The target was a Sel1 repeat family protein from Gammaproteobacteria. The site considered here was a largely helical surface, with aromatic side chains on one part and a mixture of aliphatic and polar ones on another.

Target sequence: MFLRLKARAGYWLARRLFHWSWFVRQPRGWRWLEGQFARMANLGDVDAQSFYGHILTFRGVGLGAREEGVRLLRLAALAGDGKAAYQVGVISLAGTPSKAPDPVEAARWWSMAAKAGHPLAELKLQQLRAGDSTQ

Starting minibinder, 74 residues long: SELTIKELLRKIAQAKSPEELKKYFEQYIAKIKRELGVSDDMIAKHRERHEKVKGGGREAKERFAATLYFMNHQ

Modelled complex:
């Protein structure tokens, strides 16, 4: 219990410090922020999984960072996070070096995002169906 | 009568012409600055990180807008 409270407090502080450009540019500052994000995500916190997953897929550098981001986003999406579901759908449609574009998978993820209230999910589904109908 | 941030995201995603895209994208940026307190400096920093979407079309602007909102409104 107390370890989870400390992790939650650290994560909350890290989220605030993330918007402080000077702190984020410090190598030790960034390492500390990532540690807080990763720890909270690994404890199963859906918000942290969504947030850190987005960071890794958008800004990830090095071997496996982007794949770890997709892993976290999938976990958050399955737990009902619409932002993560939307992004996994985008990635599924675009494809990755290890996985070909998959419109069927993208539609499934966007359906989940729509149920969670994501503002673009229904539109993306409509665009996908319209493209499919005309081809 | 004024479109919400979410409605503007949808309008950007549905834009059918460069003129329509520019109109809603500019409204979106103005609204993000006004309602979320996002500074010109923060927008410029996000634009630098999204350098390759700068000259992109609707999908690029859609992605930039969605990312800007998510990273500044949680």
């Amino acid at each position: 219990m107390f370890l989870r409270l400390k992790a939650r407090a650290g994560y909350w502080l890290a989220r605030r410090l993330f918007h402080w450009s000077w702190f984020v540019r410090q190598p030790r500052g960034w390492r500390w922020l990532e540690g807080q994000f990763a720890r909270m995500a690994n404890l199963g916190d859906v918000d942290a999984q969504s947030f850190y997953g987005h960071i890794l897929t958008f800004r990830g550098v090095g071997l496996g960072a982007r794949e770890e981001g997709v892993r976290l986003l999938r976990l958050a999406a399955l737990a009902g996070d619409g932002k993560a579901a939307y992004q996994v759908g985008v990635i599924s449609l675009a494809g990755t070096p290890s996985k070909a574009p998959d419109p069927v998978e993208a539609a499934r993820w966007w359906s989940m995002a729509a149920k969670a209230g994501h503002p673009l999910a229904e539109l993306k589904l409509q665009q996908l169906r319209a493209g499919d109908s005309t081809q | 009568s004024e479109l919400t941030i979410k409605e503007l995201l949808r309008k950007i995603a549905q834009a059918k012409s460069p003129e329509e895209l520019k109109k809603y994208f500019e409204q979106y940026i103005a609204k993000i600055k006004r309602e979320l307190g996002v500074s010109d400096d923060m927008i410029a920093k996000h634009r630098e990180r999204h350098e390759k979407v700068k000259g992109g079309g609707r999908e690029a602007k859609e992605r930039f807008a969605a990312t800007l909102y998510f990273m500044n409104h949680q």

On the target, the site's helices supplied the aromatic F18, F51, F58 and Y86, the aliphatic I55, L120 and L123, and the polar or charged R15, H19, S21, H54, K83, K124 and Q127. Its loops added W20, G117, H118 and P119.

Every structure and every effect on binding described here was computed, not measured. Each step made replacements in the binder and compared the result with the parent sequence, meaning the best design up to that point. The first parent was the starting design, which could not be placed reliably on the target.

## Step 1: A charge reversal and a ring removed

With R49→E + F70→I, computed binding went down. The first replacement reversed a charge in binder helix 3, and the second exchanged an aromatic ring in helix 4 for a smaller, branched side chain. Neither design had a dependable pose, so contacts could not explain the drop. The starting design remained the parent.

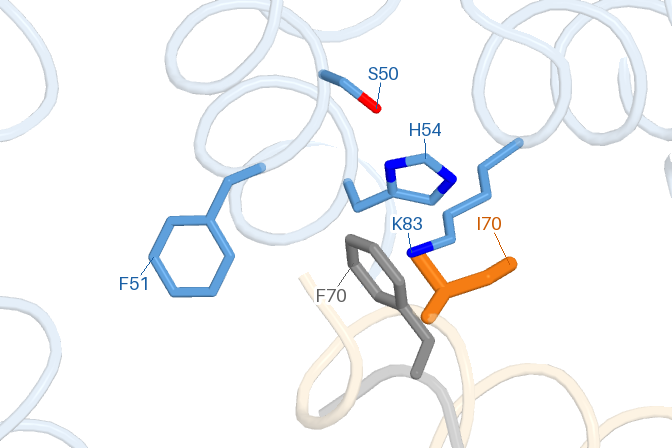
Binder F70→I near target S50, F51, H54 and K83, with the old side chain in gray, the new one in orange and the target's residues in blue. The close-ups each come from a single predicted structure, whose polar contacts are dashed; the description keeps to bonds found in a majority of the models.

## Step 2: Two charges removed

K45→N + E62→V left predicted binding about where it was. A lysine in binder helix 3 became a short amide, while a glutamate in helix 4 became a small hydrophobic residue. The binder's position was uncertain both before and after, and the pair was not kept.

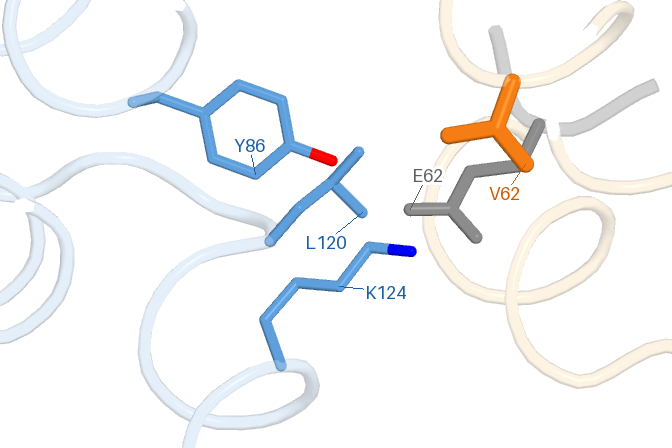
Binder E62→V with target Y86, L120 and K124.

## Step 3: Tryptophan and methionine

R49→W + E62→M came out behind in the prediction. Both replacements traded a charge for a sizeable hydrophobic group. Such groups generally pay off when they have a matching surface to bury against, but this variant had no reliable pose in which to look for one. The parent sequence stayed as it was.

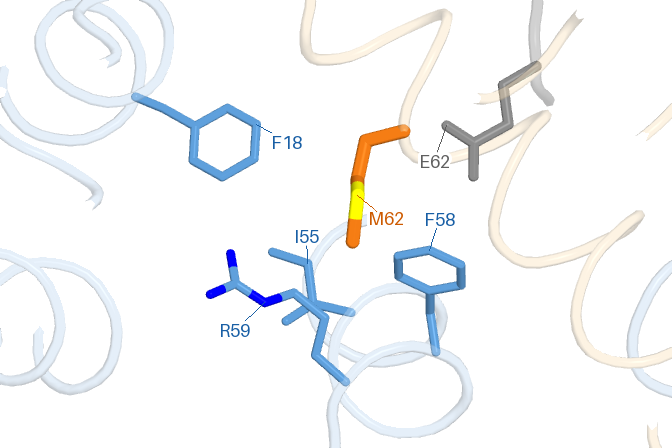
Binder E62→M with target F18, I55, F58 and R59, the old binder superimposed on the new pose.

## Step 4: Two basic positions

The variant carrying R49→K + K61→S scored about level with the parent sequence. Lysine preserved the positive charge at binder position 49, and serine removed one from helix 4. Where the binder sat remained unresolved, and neither replacement went forward.

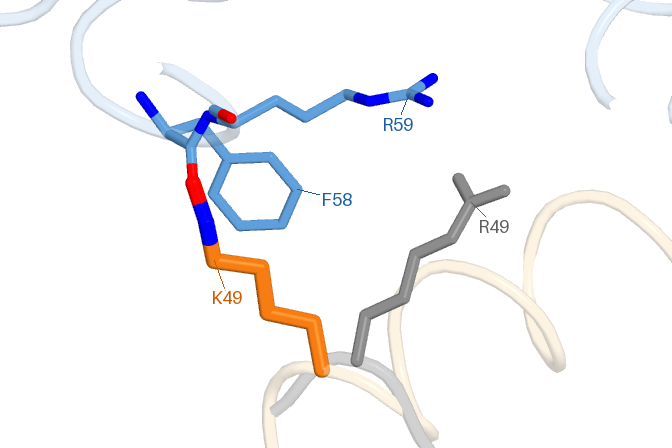
Binder R49→K beside target F58 and R59.

## Step 5: A pair of aspartates

L9→D + E62→D was predicted to weaken binding. Aspartate is a poor helix former, and here it entered both helix 1 and helix 4 of the binder, in the first case displacing a hydrophobic leucine. Less stable helices were one possible cause, though there were no trustworthy contacts to consult. The variant was dropped.

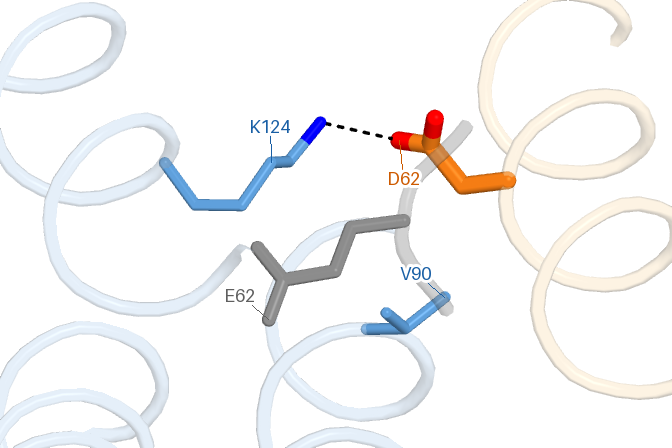
Binder E62→D with target V90 and K124, the old binder overlaid on the new pose.

## Step 6: Two charges added

The H50→D + M71→R variant was predicted to bind more weakly than the parent sequence. It put an acid into binder helix 3 and turned a hydrophobic methionine in helix 4 into a charged arginine. With neither design convincingly docked, the cause stayed open, and the starting design was retained.

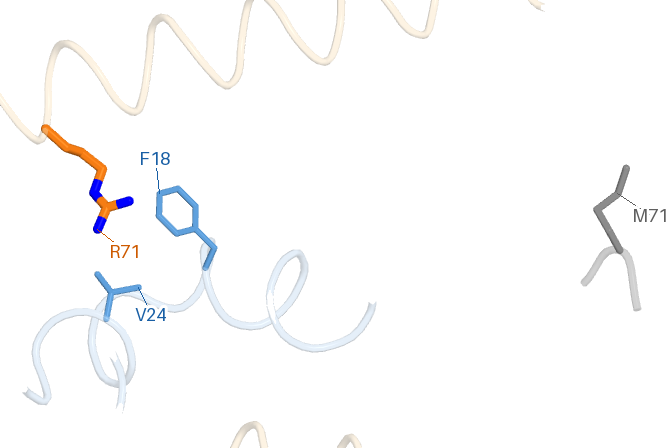
Binder M71→R near target F18 and V24, the old binder superimposed on the new pose.

## Step 7: Tyrosine and tryptophan

K6→Y + F70→W made little difference to computed binding. Binder helix 1 gained an aromatic ring, and the ring already at position 70 grew larger. The added surface did not settle the binder in a definite place, and the parent sequence was unchanged.

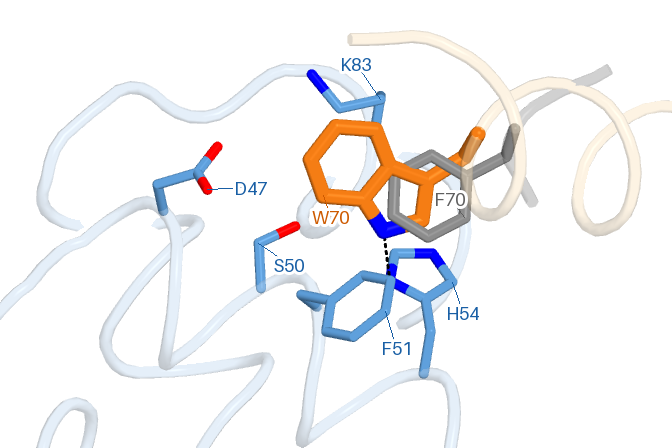
Binder F70→W among target D47, S50, F51, H54 and K83.

## Step 8: Helix 1 and the C-terminus

R10→K + Q74→R came out roughly even in the prediction. In this variant, binder K10 in helix 1 rested against target P119, a reasonable pairing of lysine's hydrocarbon stem with the proline ring. Binder R74, at the end of the chain, found no consistent partner. The parent had offered no dependable contacts for comparison, and gaining one brought no clear advantage, so the pair was set aside.

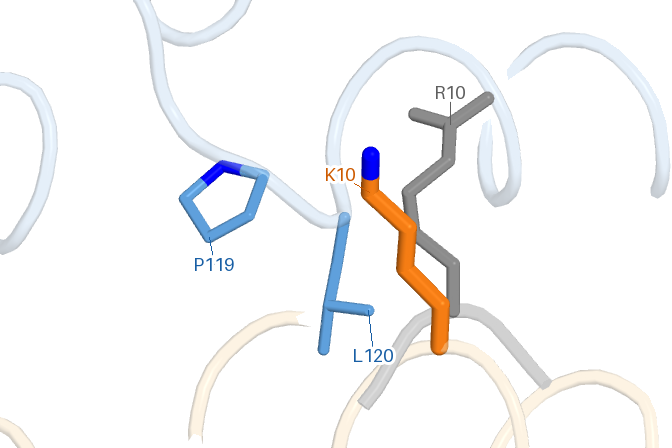
Binder R10→K beside target P119 and L120.

## Step 9: A positive charge relocated

With R49→Q + T67→K, computed binding went up sharply. In place of the parent's uncertain position, the variant had a defined pose, with binder K67 in helix 4 lying against target F58. Lysine reaches farther than threonine and can lay its methylene groups along an aromatic ring while leaving its charged tip in water.

Binder Q49 made no lasting contact with the target. Removing the arginine may still have mattered near a site with several basic residues, although the earlier pairs that removed it had brought no gain. Neither replacement was tested alone, so the credit belonged to the pair. Both were carried forward in the new parent sequence.

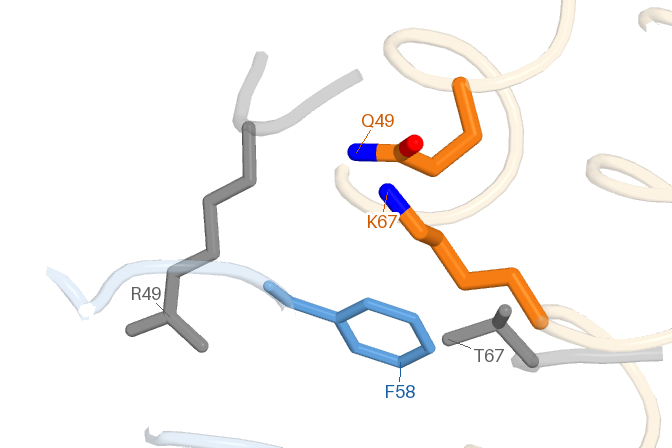
Binder R49→Q + T67→K with target F58, the old binder overlaid on the new pose.

## Step 10: Two lysines shortened

K31→A + K67→S scored far below the new parent. Binder position 31, in helix 2, had no regular target partner as either lysine or alanine. Binder S67 still touched target F58, but the whole binder shifted.

That move cost the hydrogen bonds from binder K6 to the backbone of target G117 and from binder K45 to the backbone of target H19, along with the packing of binder L9 on target P119. In exchange, the backbone of binder A13 hydrogen-bonded to target Q127, binder D41 formed a salt bridge with target R25, and binder Q49 met target R59. Merely touching target F58 was apparently not enough. The longer lysine may have supported a better overall fit, though an effect of K31→A could not be excluded. Both lysines stayed.

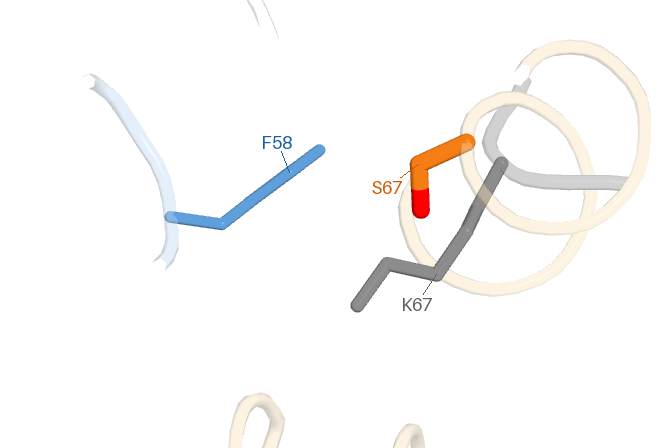
Binder K67→S next to target F58.

## Step 11: Neighboring turns of helix 4

E62→D + A66→V was predicted to weaken binding greatly. In the parent sequence, binder E62 lay against target K124, formed a salt bridge with it and hydrogen-bonded to target Q127. Binder A66 sat against target Y86. The variant no longer had a reliable pose.

Aspartate keeps the charge but is one methylene shorter, so it may have fallen short of those partners. Valine is bulkier than alanine and may have crowded the tyrosine. Either change could have been responsible, and neither was kept.

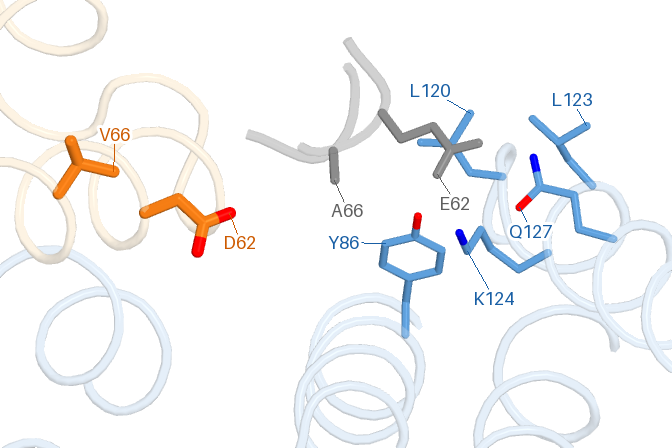
Binder E62→D + A66→V with target Y86, L120, L123, K124 and Q127, the variant superimposed on the earlier design's pose.

## Step 12: Lysine and glycine

R58→K + A66→G came out far behind in the prediction. Binder R58 had leaned on target Q127 and binder A66 on target Y86, but the variant could not be positioned with confidence. Lysine lacks arginine's broad, flat end group, while glycine gives up alanine's methyl and tends to loosen a helix.

Together with the previous step, this suggested that alanine was a good size for binder position 66, although a second replacement clouded each test. The parent sequence was retained.

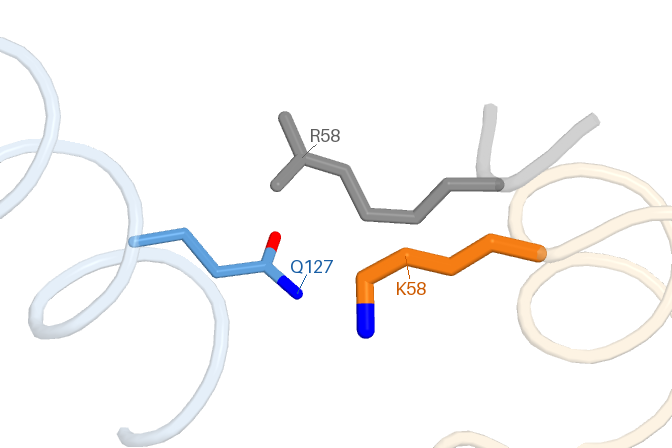
Binder R58→K beside target Q127.

## Step 13: Both ends of the chain

Computed binding went down with K6→I + Q74→H. Binder I6 still packed against target P119, as K6 had, but its hydrocarbon side chain could not supply the hydrogen bond to the backbone of target G117. At the other end, binder Q74 had only grazed target R15, D47, F51 and K83, and H74 brushed just R15 and D47.

A new contact between binder A13 and target L120 did not make up the difference. The missing hydrogen bond was a plausible cause, though the terminal change may have contributed. The variant was discarded.

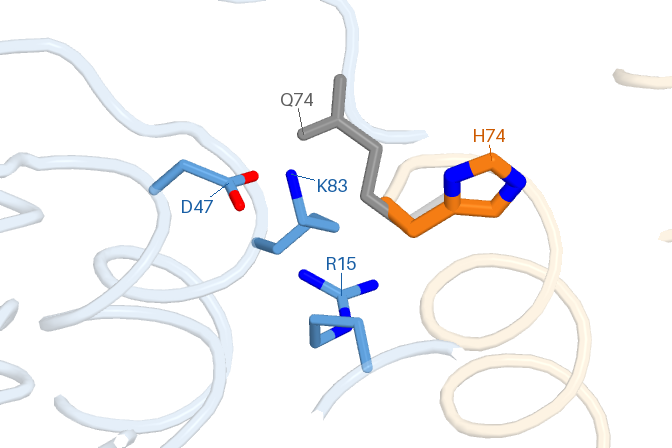
Binder Q74→H near target R15, D47 and K83.

## Step 14: One larger residue, one smaller

The L9→W + R58→N variant was predicted to bind far more weakly. In the parent sequence, binder L9 had rested on target P119 and binder R58 on target Q127, whereas the variant had no dependable placement. Tryptophan may have been too bulky beside the proline, or asparagine too short to reach the glutamine. This was another large loss involving binder R58, again without a test of that position alone. The parent did not change.

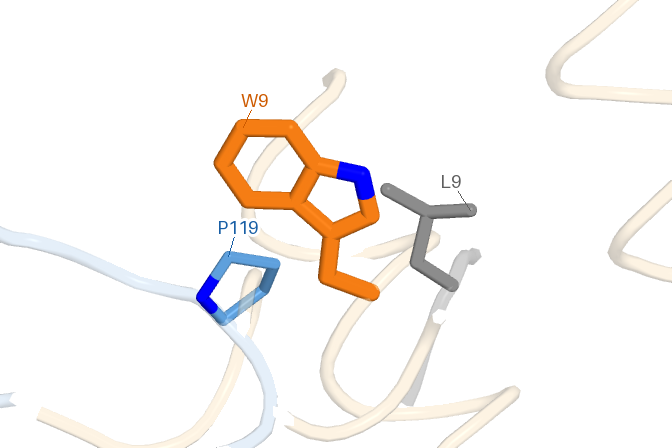
Binder L9→W with target P119, the variant overlaid on the earlier design's pose.

## Step 15: Tyrosine and threonine

Q14→Y + A65→T sent computed binding steeply down. Binder Q14 in helix 1 had packed against target L123, and binder A65 in helix 4 against target L120. After the replacements, the pose became uncertain. Both new side chains were larger, and threonine also brought a hydroxyl to a hydrophobic contact, so crowding around the two leucines was a reasonable guess. Neither was carried forward.

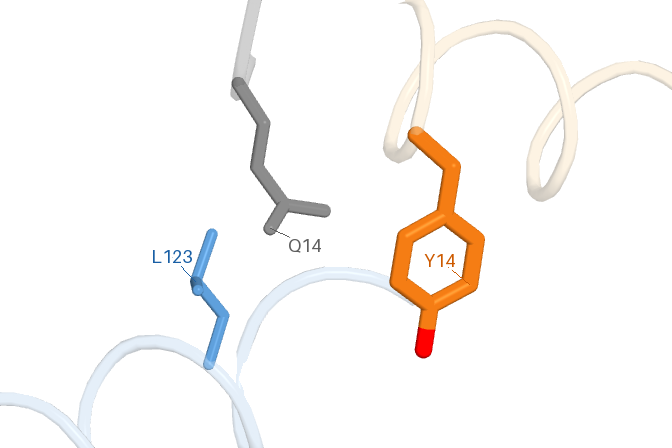
Binder Q14→Y with target L123, the variant superimposed on the earlier design's pose.

## Step 16: Proline and glutamine

I5→P + K45→Q was predicted to strengthen binding. Binder position 5 had no persistent target contact before or after, and it lay near the start of helix 1, where proline is more easily tolerated than in mid-helix. Binder K45 had hydrogen-bonded to the backbone of target H19, while Q45 only skimmed target H19 and S21.

Elsewhere, binder D41 gained a hydrogen bond to the backbone of target S21 and binder M71 settled against target F18, while binder L9 lost its contact with target P119. The edited residues' own contacts did not explain the gain, which may have come from these adjustments. Both replacements were kept.

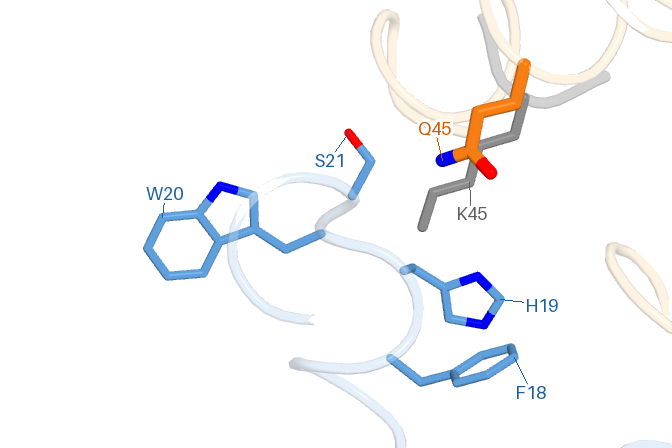
Binder K45→Q with target F18, H19, W20 and S21.

## What this target wants from a binder

The best design carried I5→P + K45→Q + R49→Q + T67→K, from steps 9 and 16. It was predicted to bind far more tightly than the starting design, with a confidently modelled interface.

Final sequence: SELTPKELLRKIAQAKSPEELKKYFEQYIAKIKRELGVSDDMIAQHREQHEKVKGGGREAKERFAAKLYFMNHQ

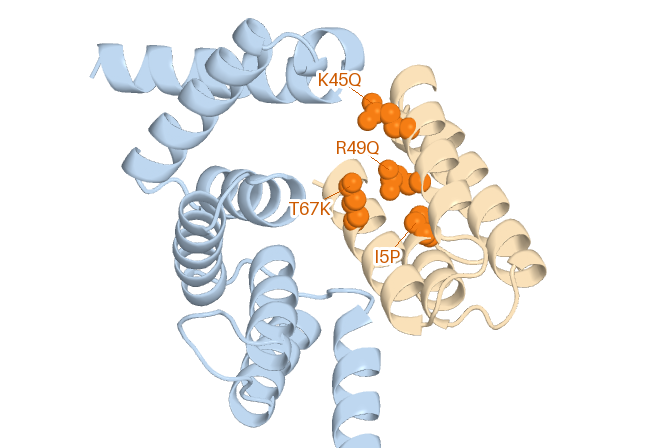
The whole final complex, with the target in pale blue, the binder in pale orange and the side chains that differ from the start as orange spheres.

The predictions favored an interface carried mainly by binder helix 4. Aromatic side chains covered the broad patches: binder F70 packed against target F51, H54, I55 and F58, and binder Y69 against target K83, H118 and P119. The flexible, hydrophobic binder M71 met target F18. Small residues appeared to suit binder positions 65 and 66, where alanines faced target L120 and Y86. Long, charged side chains completed the helix, with binder E62 reaching target K124 and Q127, and binder R58 resting on that same glutamine.

Long polar side chains in helix 1 gave support. Binder K6 and R10 both lay against target P119 and hydrogen-bonded to the target backbone, at G117 and P119 respectively, while binder Q14 met target L123. From helix 3, binder D41 hydrogen-bonded to target S21 and binder M42 packed against target H19. At the tail, hydrogen bonds joined the backbone of binder H73 to target K83 and binder Q74 to target R15. Several of these positions were never varied, so their roles rested on the modelled structure alone.

The predictions also favored binder Q49 with K67 and P5 with Q45, even though none was among the main contacts of the final model. They disfavored variants that shortened binder E62 or K67, replaced R58, resized A65 or A66, put large rings at positions 9 or 14, or gave up the K6 hydrogen bond. Those were the changes to avoid, with the caution that each was tested only alongside another replacement.